The target is the KTSC domain-containing protein of Lentilactobacillus senioris.

Target sequence: MKLGGTQMKLIAINALNKHLKSFWKRPNDQRITLLTFKKDRSLTVVGIENTITIIETGYRHQTYSELTIAEAKHQFKHSFATEFPRSHNVYFEQYKKN

Starting nanobody, numbered sequentially along the chain: QVQLVESGGGSVQAGGSLRLSCAASGYTSSNFTMAWFRQAPGKGDERVAVIDTDTGVTNYADSVKGRFTISQDNAKNTVYLQMNSLKPEDTALYYCASGLFFSRREDADNWGQGTQVTVSS

Predicted starting complex, target first:
């Protein structure tokens, strides 16, 4: 995790769902990073050219590459349940092209 | 500011290989995207490969997929473009660029001067 994480905001799961809905609609050239409150586990979602990569860092250390949007939605749900099982809030960071 | 220096260009026969390097220097702690672009005679810029240097995630233009590989050595602040099975159509001036996220030249923060690749039949 880079020092740019000082711009991360603690948000509730409902706010996260809104950002994810927007991400799934247009994933190109965007990155979302989530951290647990303790910042010991993370989930990163990277969109490039309508393919999506999901990176788990915590209980699992798995990378799921070249996902379609449908595949990424399914994988994200599983990955989030695994890495953030008790989270009511997450640290959130998003980079995107304007 | 960031300076990007490309190297490794040259002339090669069709079917051959080259490896380009892009060394970054200066302060770049917030930039995490490096990309290779090329400009062929009479054409606009094409982004051929991109890497998120924090995560290692890559993507390629359809025209080079399977033949070109972008990689990185973060200890040296350097990205590479391995170009295999080169074709005359790959002849271009190759530039590296850096920034946060960008698809086009004008959205990048920094550019190198470029290195010429010439592929003869």
């Amino acid at each position: 995790m880079k020092l740019g994480g000082t711009q991360m905001k603690l948000i509730a799961i409902n706010a996260l769902n809104k950002h994810l809905k927007s991400f799934w609609k247009r994933p190109n050239d965007q990155r979302i990073t989530l951290l647990t409150f303790k910042k010991d586990r993370s989930l990163t979602v990277v969109g490039i050219e309508n393919t999506i990569t999901i990176i788990e860092t915590g209980y699992r250390h798995q990378t799921y590459s070249e996902l379609t949007i449908a595949e990424a939605k399914h994988q994200f749900k599983h990955s989030f349940a695994t890495e953030f099982p008790r989270s009511h809030n997450v640290y959130f960071e998003q980079y995107k092209k304007n | 500011q960031v300076q990007l220096v490309e190297s490794g260009g040259g002339s090669v026969q069709a079917g051959g290989s080259l490896r380009l390097s892009c060394a970054a220097s200066g302060y770049t702690s917030s930039n995490f995207t490096m990309a290779w672009f090329r400009q062929a005679p009479g054409k606009g810029d094409e982004r051929v490969a991109v890497i998120d240097t924090d995560t290692g995630v890559t993507n390629y233009a359809d025209s080079v997929k399977g033949r070109f590989t972008i990689s990185q050595d973060n200890a040296k602040n350097t990205v590479y473009l391995q170009m295999n099975s080169l074709k005359p159509e790959d002849t271009a001036l190759y530039y590296c660029a850096s920034g946060l996220f960008f698809s086009r030249r004008e959205d990048a923060d920094n550019w190198g001067q470029g290195t010429q690749v010439t592929v003869s039949s």

All structures and effects on binding here are computed estimates, and none has been tested by experiment.

## Design 1: position 32

The first edit changes the binder's phenylalanine 32 to isoleucine, in the CDR1 loop. The starting design has no reliably modelled position on the target, so Phe32 has no known partners. Is there any binding benefit?

Prediction: None, it is a liability. The complex remains uncertain, so contacts cannot tell us why.

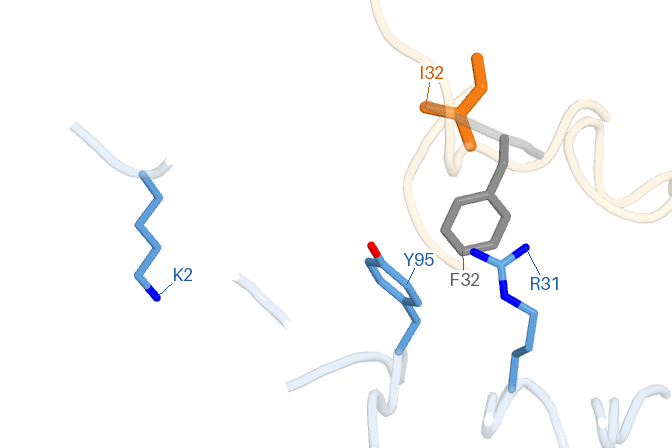
Phenylalanine 32 to isoleucine, with the old side chain gray, the new one orange, and target Lys2, Arg31 and Tyr95 blue. Dashes in these pictures mark polar contacts in a single prediction; the text counts only contacts that most of the models share.

## Design 2: position 54

Back on the starting design, take aspartate 54 to tyrosine in CDR2, trading a negative charge with no established partner for an aromatic ring. Does the association become less stable?

Prediction: Yes, less stable. Tyr54 brings no dependable binding arrangement, and the cause stays open.

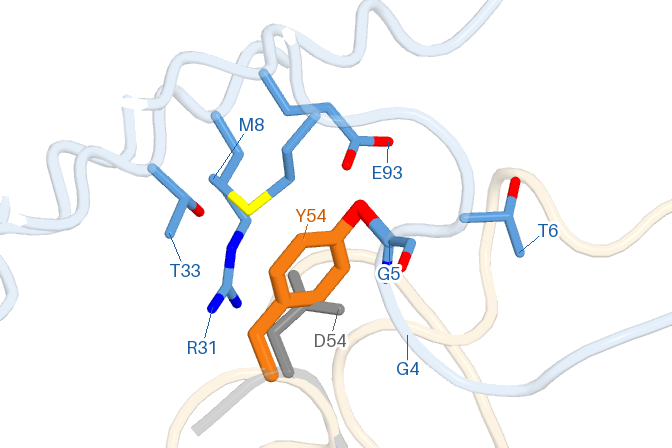
Aspartate 54 to tyrosine, with the old binder overlaid on the new pose near target Met8, Arg31 and Glu93.

## Design 3: positions 31 and 101

Now pair asparagine 31 to aspartate in CDR1 with phenylalanine 101 to leucine in CDR3. Neither original residue has contacts we can trust. Is this the better binder?

Prediction: No, it is worse. The docking is still unresolved, and we cannot separate the added charge from the lost ring.

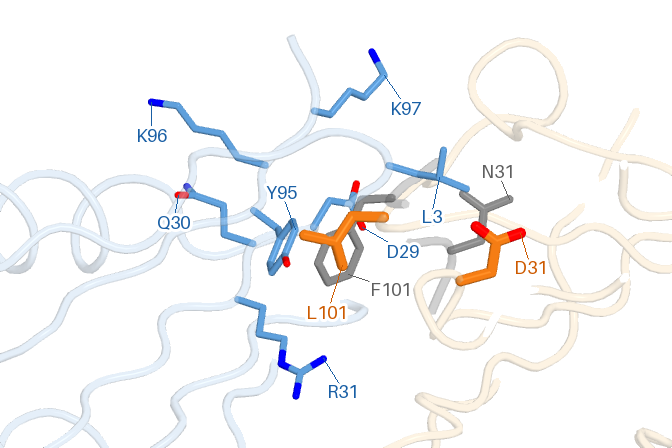
Asparagine 31 to aspartate and phenylalanine 101 to leucine, with target Asp29, Arg31, Tyr95 and Lys97.

## Design 4: position 57

Consider valine 57 to tyrosine, which enlarges a CDR2 residue whose partners are unknown. Does the binder become less sticky toward the target?

Prediction: Yes, less sticky. A ring offers more surface, but the model finds no convincing fit for this variant.

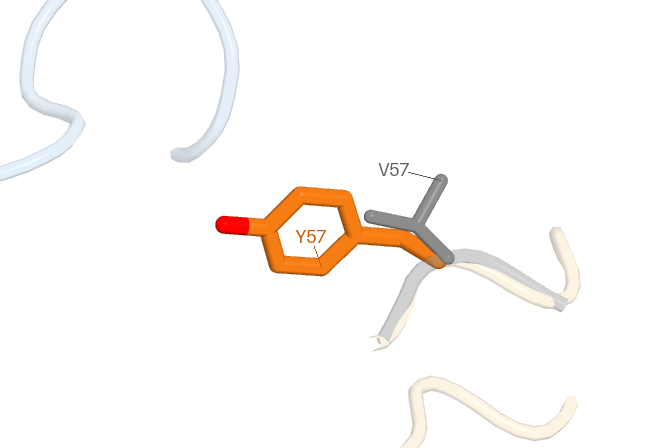
Valine 57 to tyrosine, with the old binder overlaid on the new pose and no target residue near enough to draw.

## Design 5: position 103

In CDR3, serine 103 to asparagine replaces a hydroxyl that has no assigned contacts with a larger amide. How would this change the interaction?

Prediction: It would weaken it. Neither version docks reliably, so the loss goes unexplained.

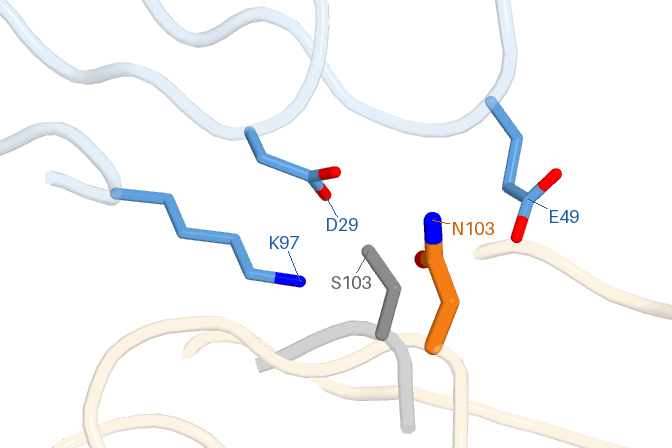
Serine 103 to asparagine, with target Asp29, Glu49 and Lys97.

## Design 6: positions 29 and 52

Combine serine 29 to threonine in CDR1 with aspartate 52 to serine in CDR2, both without established partners. Does the variant lose or gain affinity relative to the running best, still the starting design?

Prediction: It loses affinity. With its placement unsettled, either the added methyl group or the missing charge could be responsible.

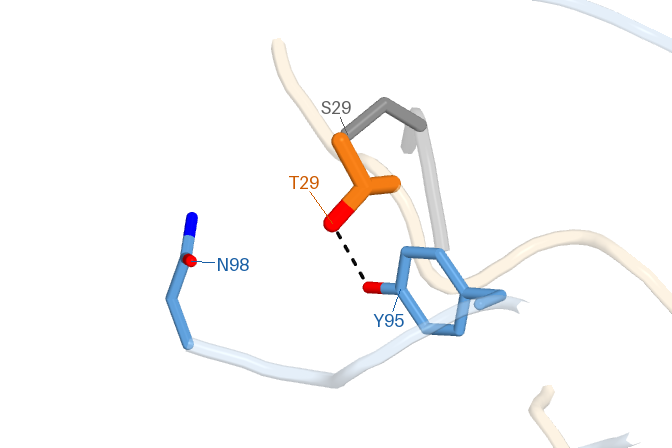
Serine 29 to threonine, with the old binder overlaid on the new pose near target Tyr95 and Asn98.

## Design 7: position 100

Leucine 100 to isoleucine moves a branch one carbon closer to the backbone, at a CDR3 position with no known contacts. Does binding benefit?

Prediction: Yes, it does, and this becomes the running best. The nanobody now has a credible place on the target, with Ile100 against the target's Tyr95. Branching near the backbone restricts a residue's conformations, which may help set the loop against that ring.

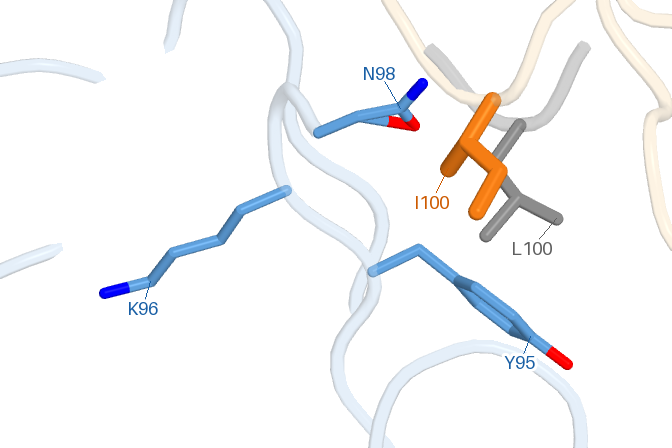
Leucine 100 to isoleucine, with target Tyr95, Lys96 and Asn98.

## Design 8: position 109

Keeping Ile100, change aspartate 109 to tyrosine. This CDR3 aspartate makes no consistent contact with the target. Is the association destabilized?

Prediction: Yes, it becomes less stable, and the docking turns uncertain again. Lost contacts at this position cannot explain that, though Asp109 might support the loop's shape.

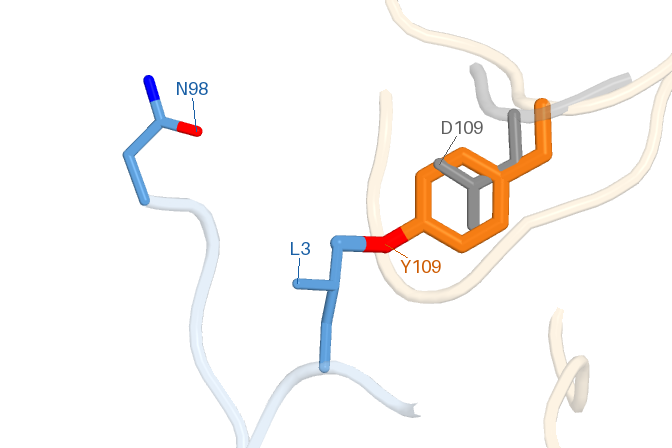
Aspartate 109 to tyrosine, with target Leu3 and Asn98.

## Design 9: position 57

In the running best, the binder's Val57 rests on Val46 and Thr53, both in target strands. Valine 57 to isoleucine adds one carbon. Does that make a better binder?

Prediction: No, a far worse one, with no trustworthy placement. Tyrosine also fared worse here, so the site may have little room beyond a valine.

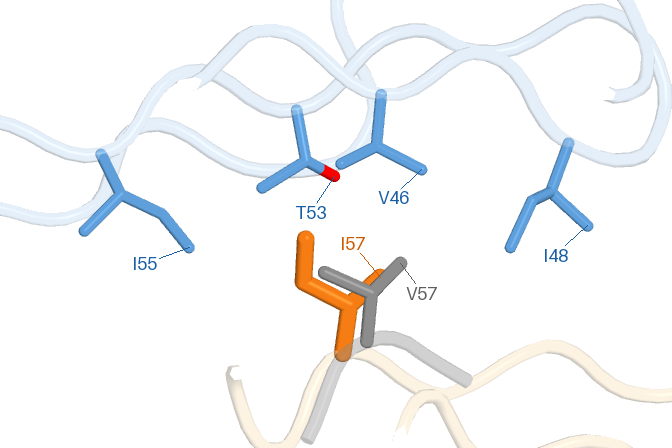
Valine 57 to isoleucine, with target Val46, Ile48, Thr53 and Ile55.

## Design 10: position 101

The binder's Phe101 lies against the target's Asp29, Gln30, Arg31, Tyr95, Lys96 and Lys97. Phenylalanine 101 to tyrosine adds a hydroxyl to its ring. Is the binder any less sticky?

Prediction: No, it is stickier, and Tyr101 joins Ile100 in the running best. The ring keeps Asp29, Gln30 and Arg31, and trades the stretch from Tyr95 to Lys97 for Ile48. The binder's Asp54 also loses a salt bridge to target Lys2. A polar-tipped ring may suit these partly polar surroundings, although no new hydrogen bond accounts for the gain.

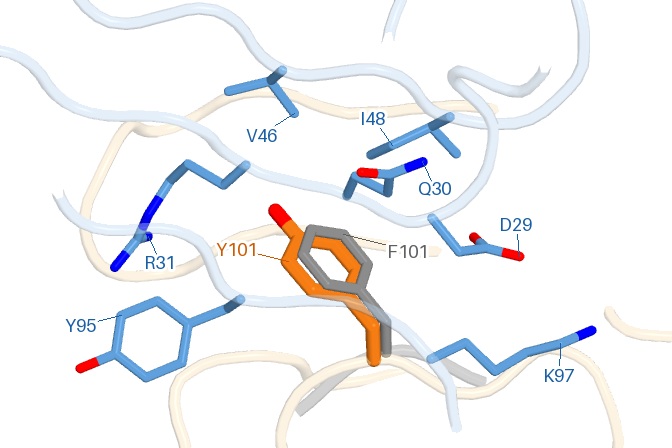
Phenylalanine 101 to tyrosine, with target Asp29, Gln30, Arg31 and Ile48.

## Design 11: positions 28 and 101

Try threonine 28 to isoleucine together with tyrosine 101 to arginine. Thr28, in CDR1, touches the target's Met1, while Tyr101 meets its Asp29, Gln30, Arg31 and Ile48. What happens to the interaction?

Prediction: It weakens greatly, and the complex is no longer well defined. Losing the ring and putting a positive charge near target Arg31 is a plausible cause, but Ile28 may contribute too.

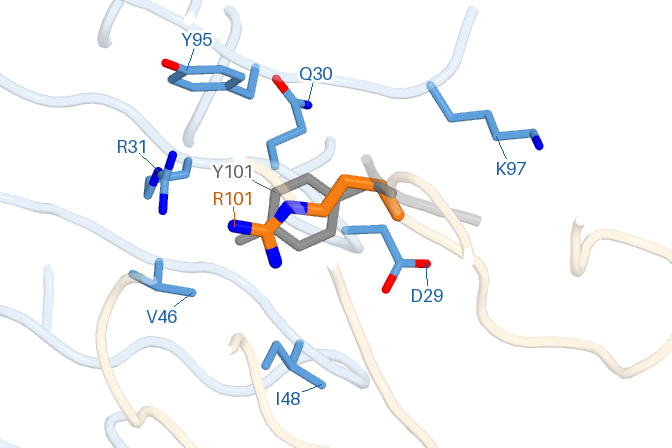
Tyrosine 101 to arginine, with target Asp29, Gln30, Arg31 and Ile48.

## Design 12: position 100

Isoleucine 100 to tryptophan puts a large double ring where the running best touches target Tyr95. Is affinity lost or gained?

Prediction: A great deal is lost. Trp100 keeps Tyr95 and reaches target Leu3. The binder's Asn31 now touches Tyr95 and hydrogen bonds to both it and target Arg31, while the binder's Phe32 loses contact with those same two residues. The bulk seems to rearrange the neighboring CDR1, and new contacts need not mean a better fit.

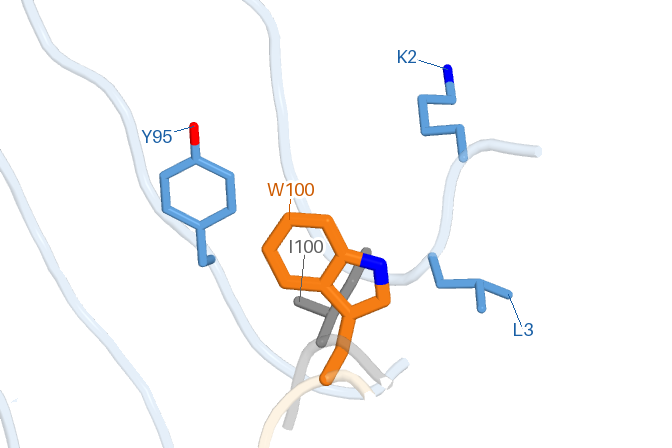
Isoleucine 100 to tryptophan, with target Lys2, Leu3 and Tyr95.

## Design 13: position 52

The binder's Asp52 forms a salt bridge with the target's Arg31. Is there a binding benefit from aspartate 52 to tryptophan?

Prediction: None, it is a severe liability, and the model cannot place the binder with confidence. The lost charge pairing probably matters, as may the bulk. Serine here also lacked the charge and fared worse, though alongside another edit.

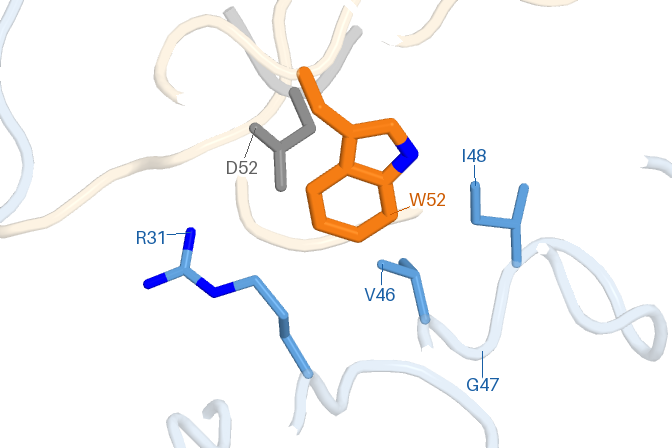
Aspartate 52 to tryptophan, with target Arg31, Val46, Gly47 and Ile48.

## Design 14: position 55

In CDR2, Thr55 sits against the target's Ile55. Threonine 55 to glutamine gives it a longer polar side chain. Does the association lose stability?

Prediction: Yes, it does. Gln55 keeps Ile55 and extends to target Arg31 and Thr44, and the binder's Tyr101 picks up target Lys97. Those additions do not explain a loss, but a flexible amide may be a poor match for the nonpolar Ile55.

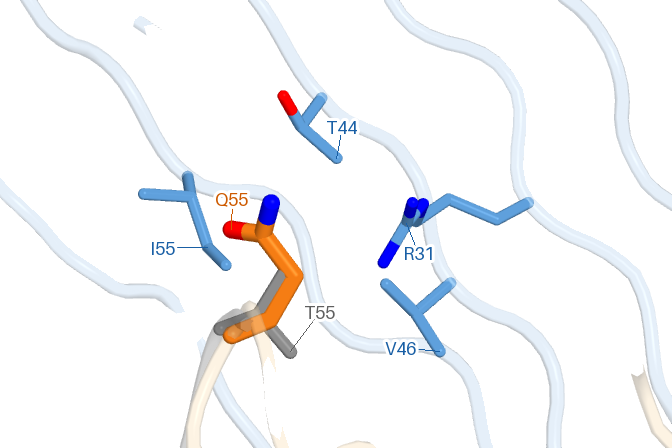
Threonine 55 to glutamine, with target Arg31, Thr44, Val46 and Ile55.

## Design 15: positions 32 and 55

Take phenylalanine 32 to proline along with threonine 55 to valine. The binder's Phe32 touches target Arg31 and Tyr95, and its Thr55 touches target Ile55. Is this variant the better binder?

Prediction: Yes, it is better, and both edits enter the running best. Pro32 retains only Tyr95, while Val55 meets both Ile55 and Arg31. Elsewhere, the binder's Asp52 settles against Arg31, Ile100 reaches Lys96 and Tyr101 reaches Val46, although Asn59 gives up a hydrogen bond to target Thr51.

Valine is a nonpolar match for threonine's shape, which should suit Ile55, and proline may stiffen CDR1. Neither is tested alone, so the credit belongs to the pair.

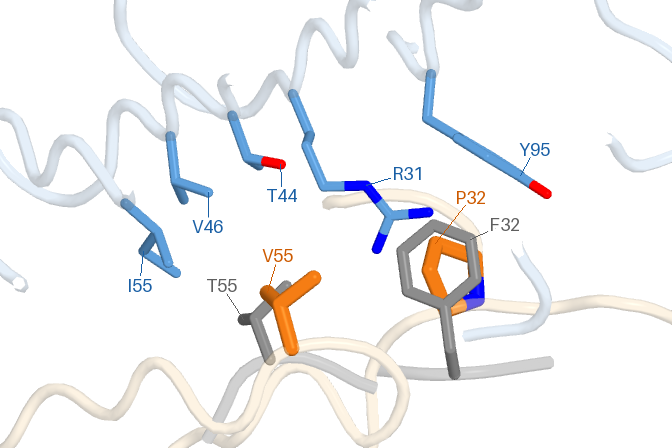
Phenylalanine 32 to proline and threonine 55 to valine, with target Arg31, Ile55 and Tyr95.

## Design 16: positions 100 and 101

Now combine isoleucine 100 to leucine with tyrosine 101 to serine. Ile100 touches target Tyr95 and Lys96, and Tyr101 spans target Asp29, Gln30, Arg31, Val46, Ile48 and Tyr95. Does the binder become less sticky?

Prediction: Yes, much less sticky, with no dependable docking. This undoes an earlier gain and removes a broadly engaged ring, so both edits may contribute.

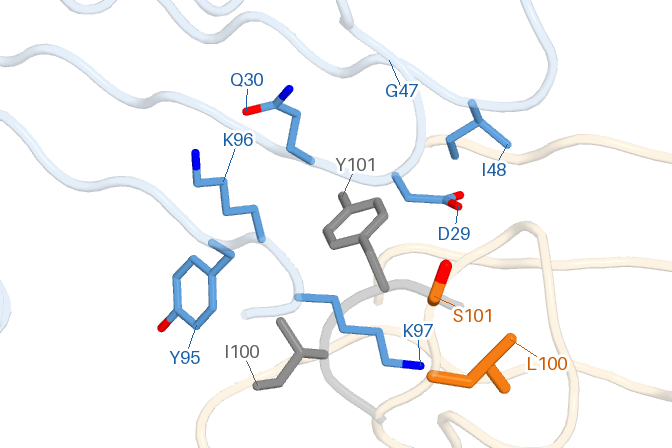
Isoleucine 100 to leucine and tyrosine 101 to serine, overlaid on the earlier pose near target Asp29, Ile48 and Tyr95.

## Design 17: position 101

Tyrosine 101 to lysine, on its own, replaces the ring lying across that same patch with a flexible, positively charged chain. How would the interaction change?

Prediction: It would weaken sharply, leaving the binder's position in doubt. Lysine could in principle pair with target Asp29, but it lacks a flat face and may be repelled by target Arg31. Every variant without a ring here fared worse, and this one isolates the position.

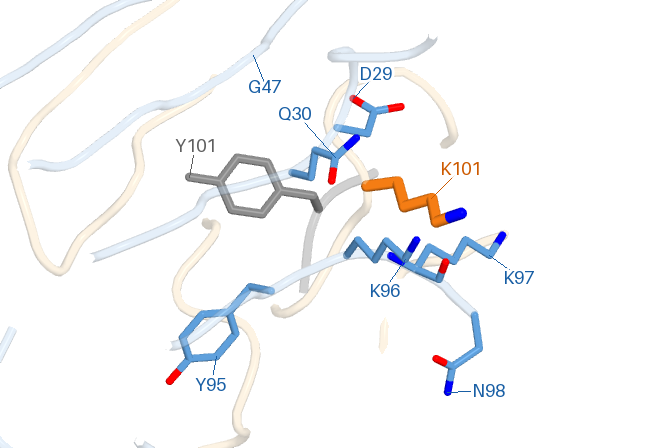
Tyrosine 101 to lysine, overlaid on the earlier pose near target Asp29, Gln30, Tyr95 and Lys97.

## What the target wants

The best overall is design 15, which carries Pro32, Val55, Ile100 and Tyr101. It is predicted to bind far better than the start, with a confidently modelled interface.

Final sequence: QVQLVESGGGSVQAGGSLRLSCAASGYTSSNPTMAWFRQAPGKGDERVAVIDTDVGVTNYADSVKGRFTISQDNAKNTVYLQMNSLKPEDTALYYCASGIYFSRREDADNWGQGTQVTVSS

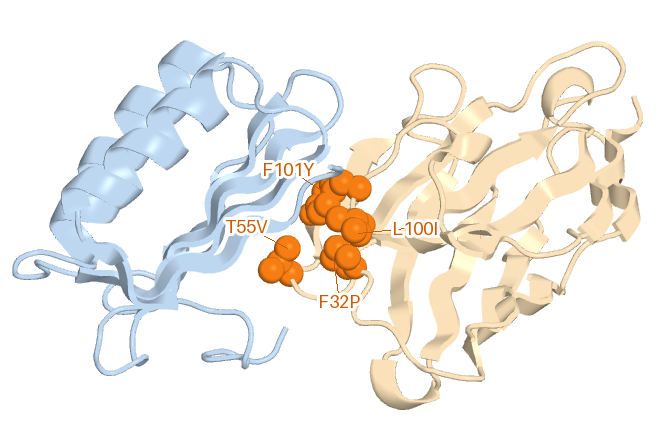
The whole final complex, with the target pale blue, the binder pale orange and the changed side chains as orange spheres.

In CDR3, the predictions favor an aromatic ring at 101, preferably tyrosine, lying across the target's strand residues around Arg31 and Ile48. Beside it they favor isoleucine at 100, against target Tyr95 and Lys96. Pro32 in CDR1 also meets Tyr95, though its support comes only in combination with Val55.

In CDR2, they favor compact nonpolar side chains: Val55 on target Ile55, and Val57 on Val46 and Thr53. The binder's Val50 and Asn59 add contact with target Ile48.

Complementary charges complete the modelled interface. The binder's Asp52 and Asp54 both pair with target Arg31, Asp107 with Lys97, and framework Arg47 with Glu49. The binder's Arg104 sits near the like-charged Lys97, a possible repulsion that no edit tests.

The predictions argue against extra bulk at 57 or 100, a long polar chain at 55, a positive charge in place of the ring at 101, and giving up the aspartates at 52, 54 or 109.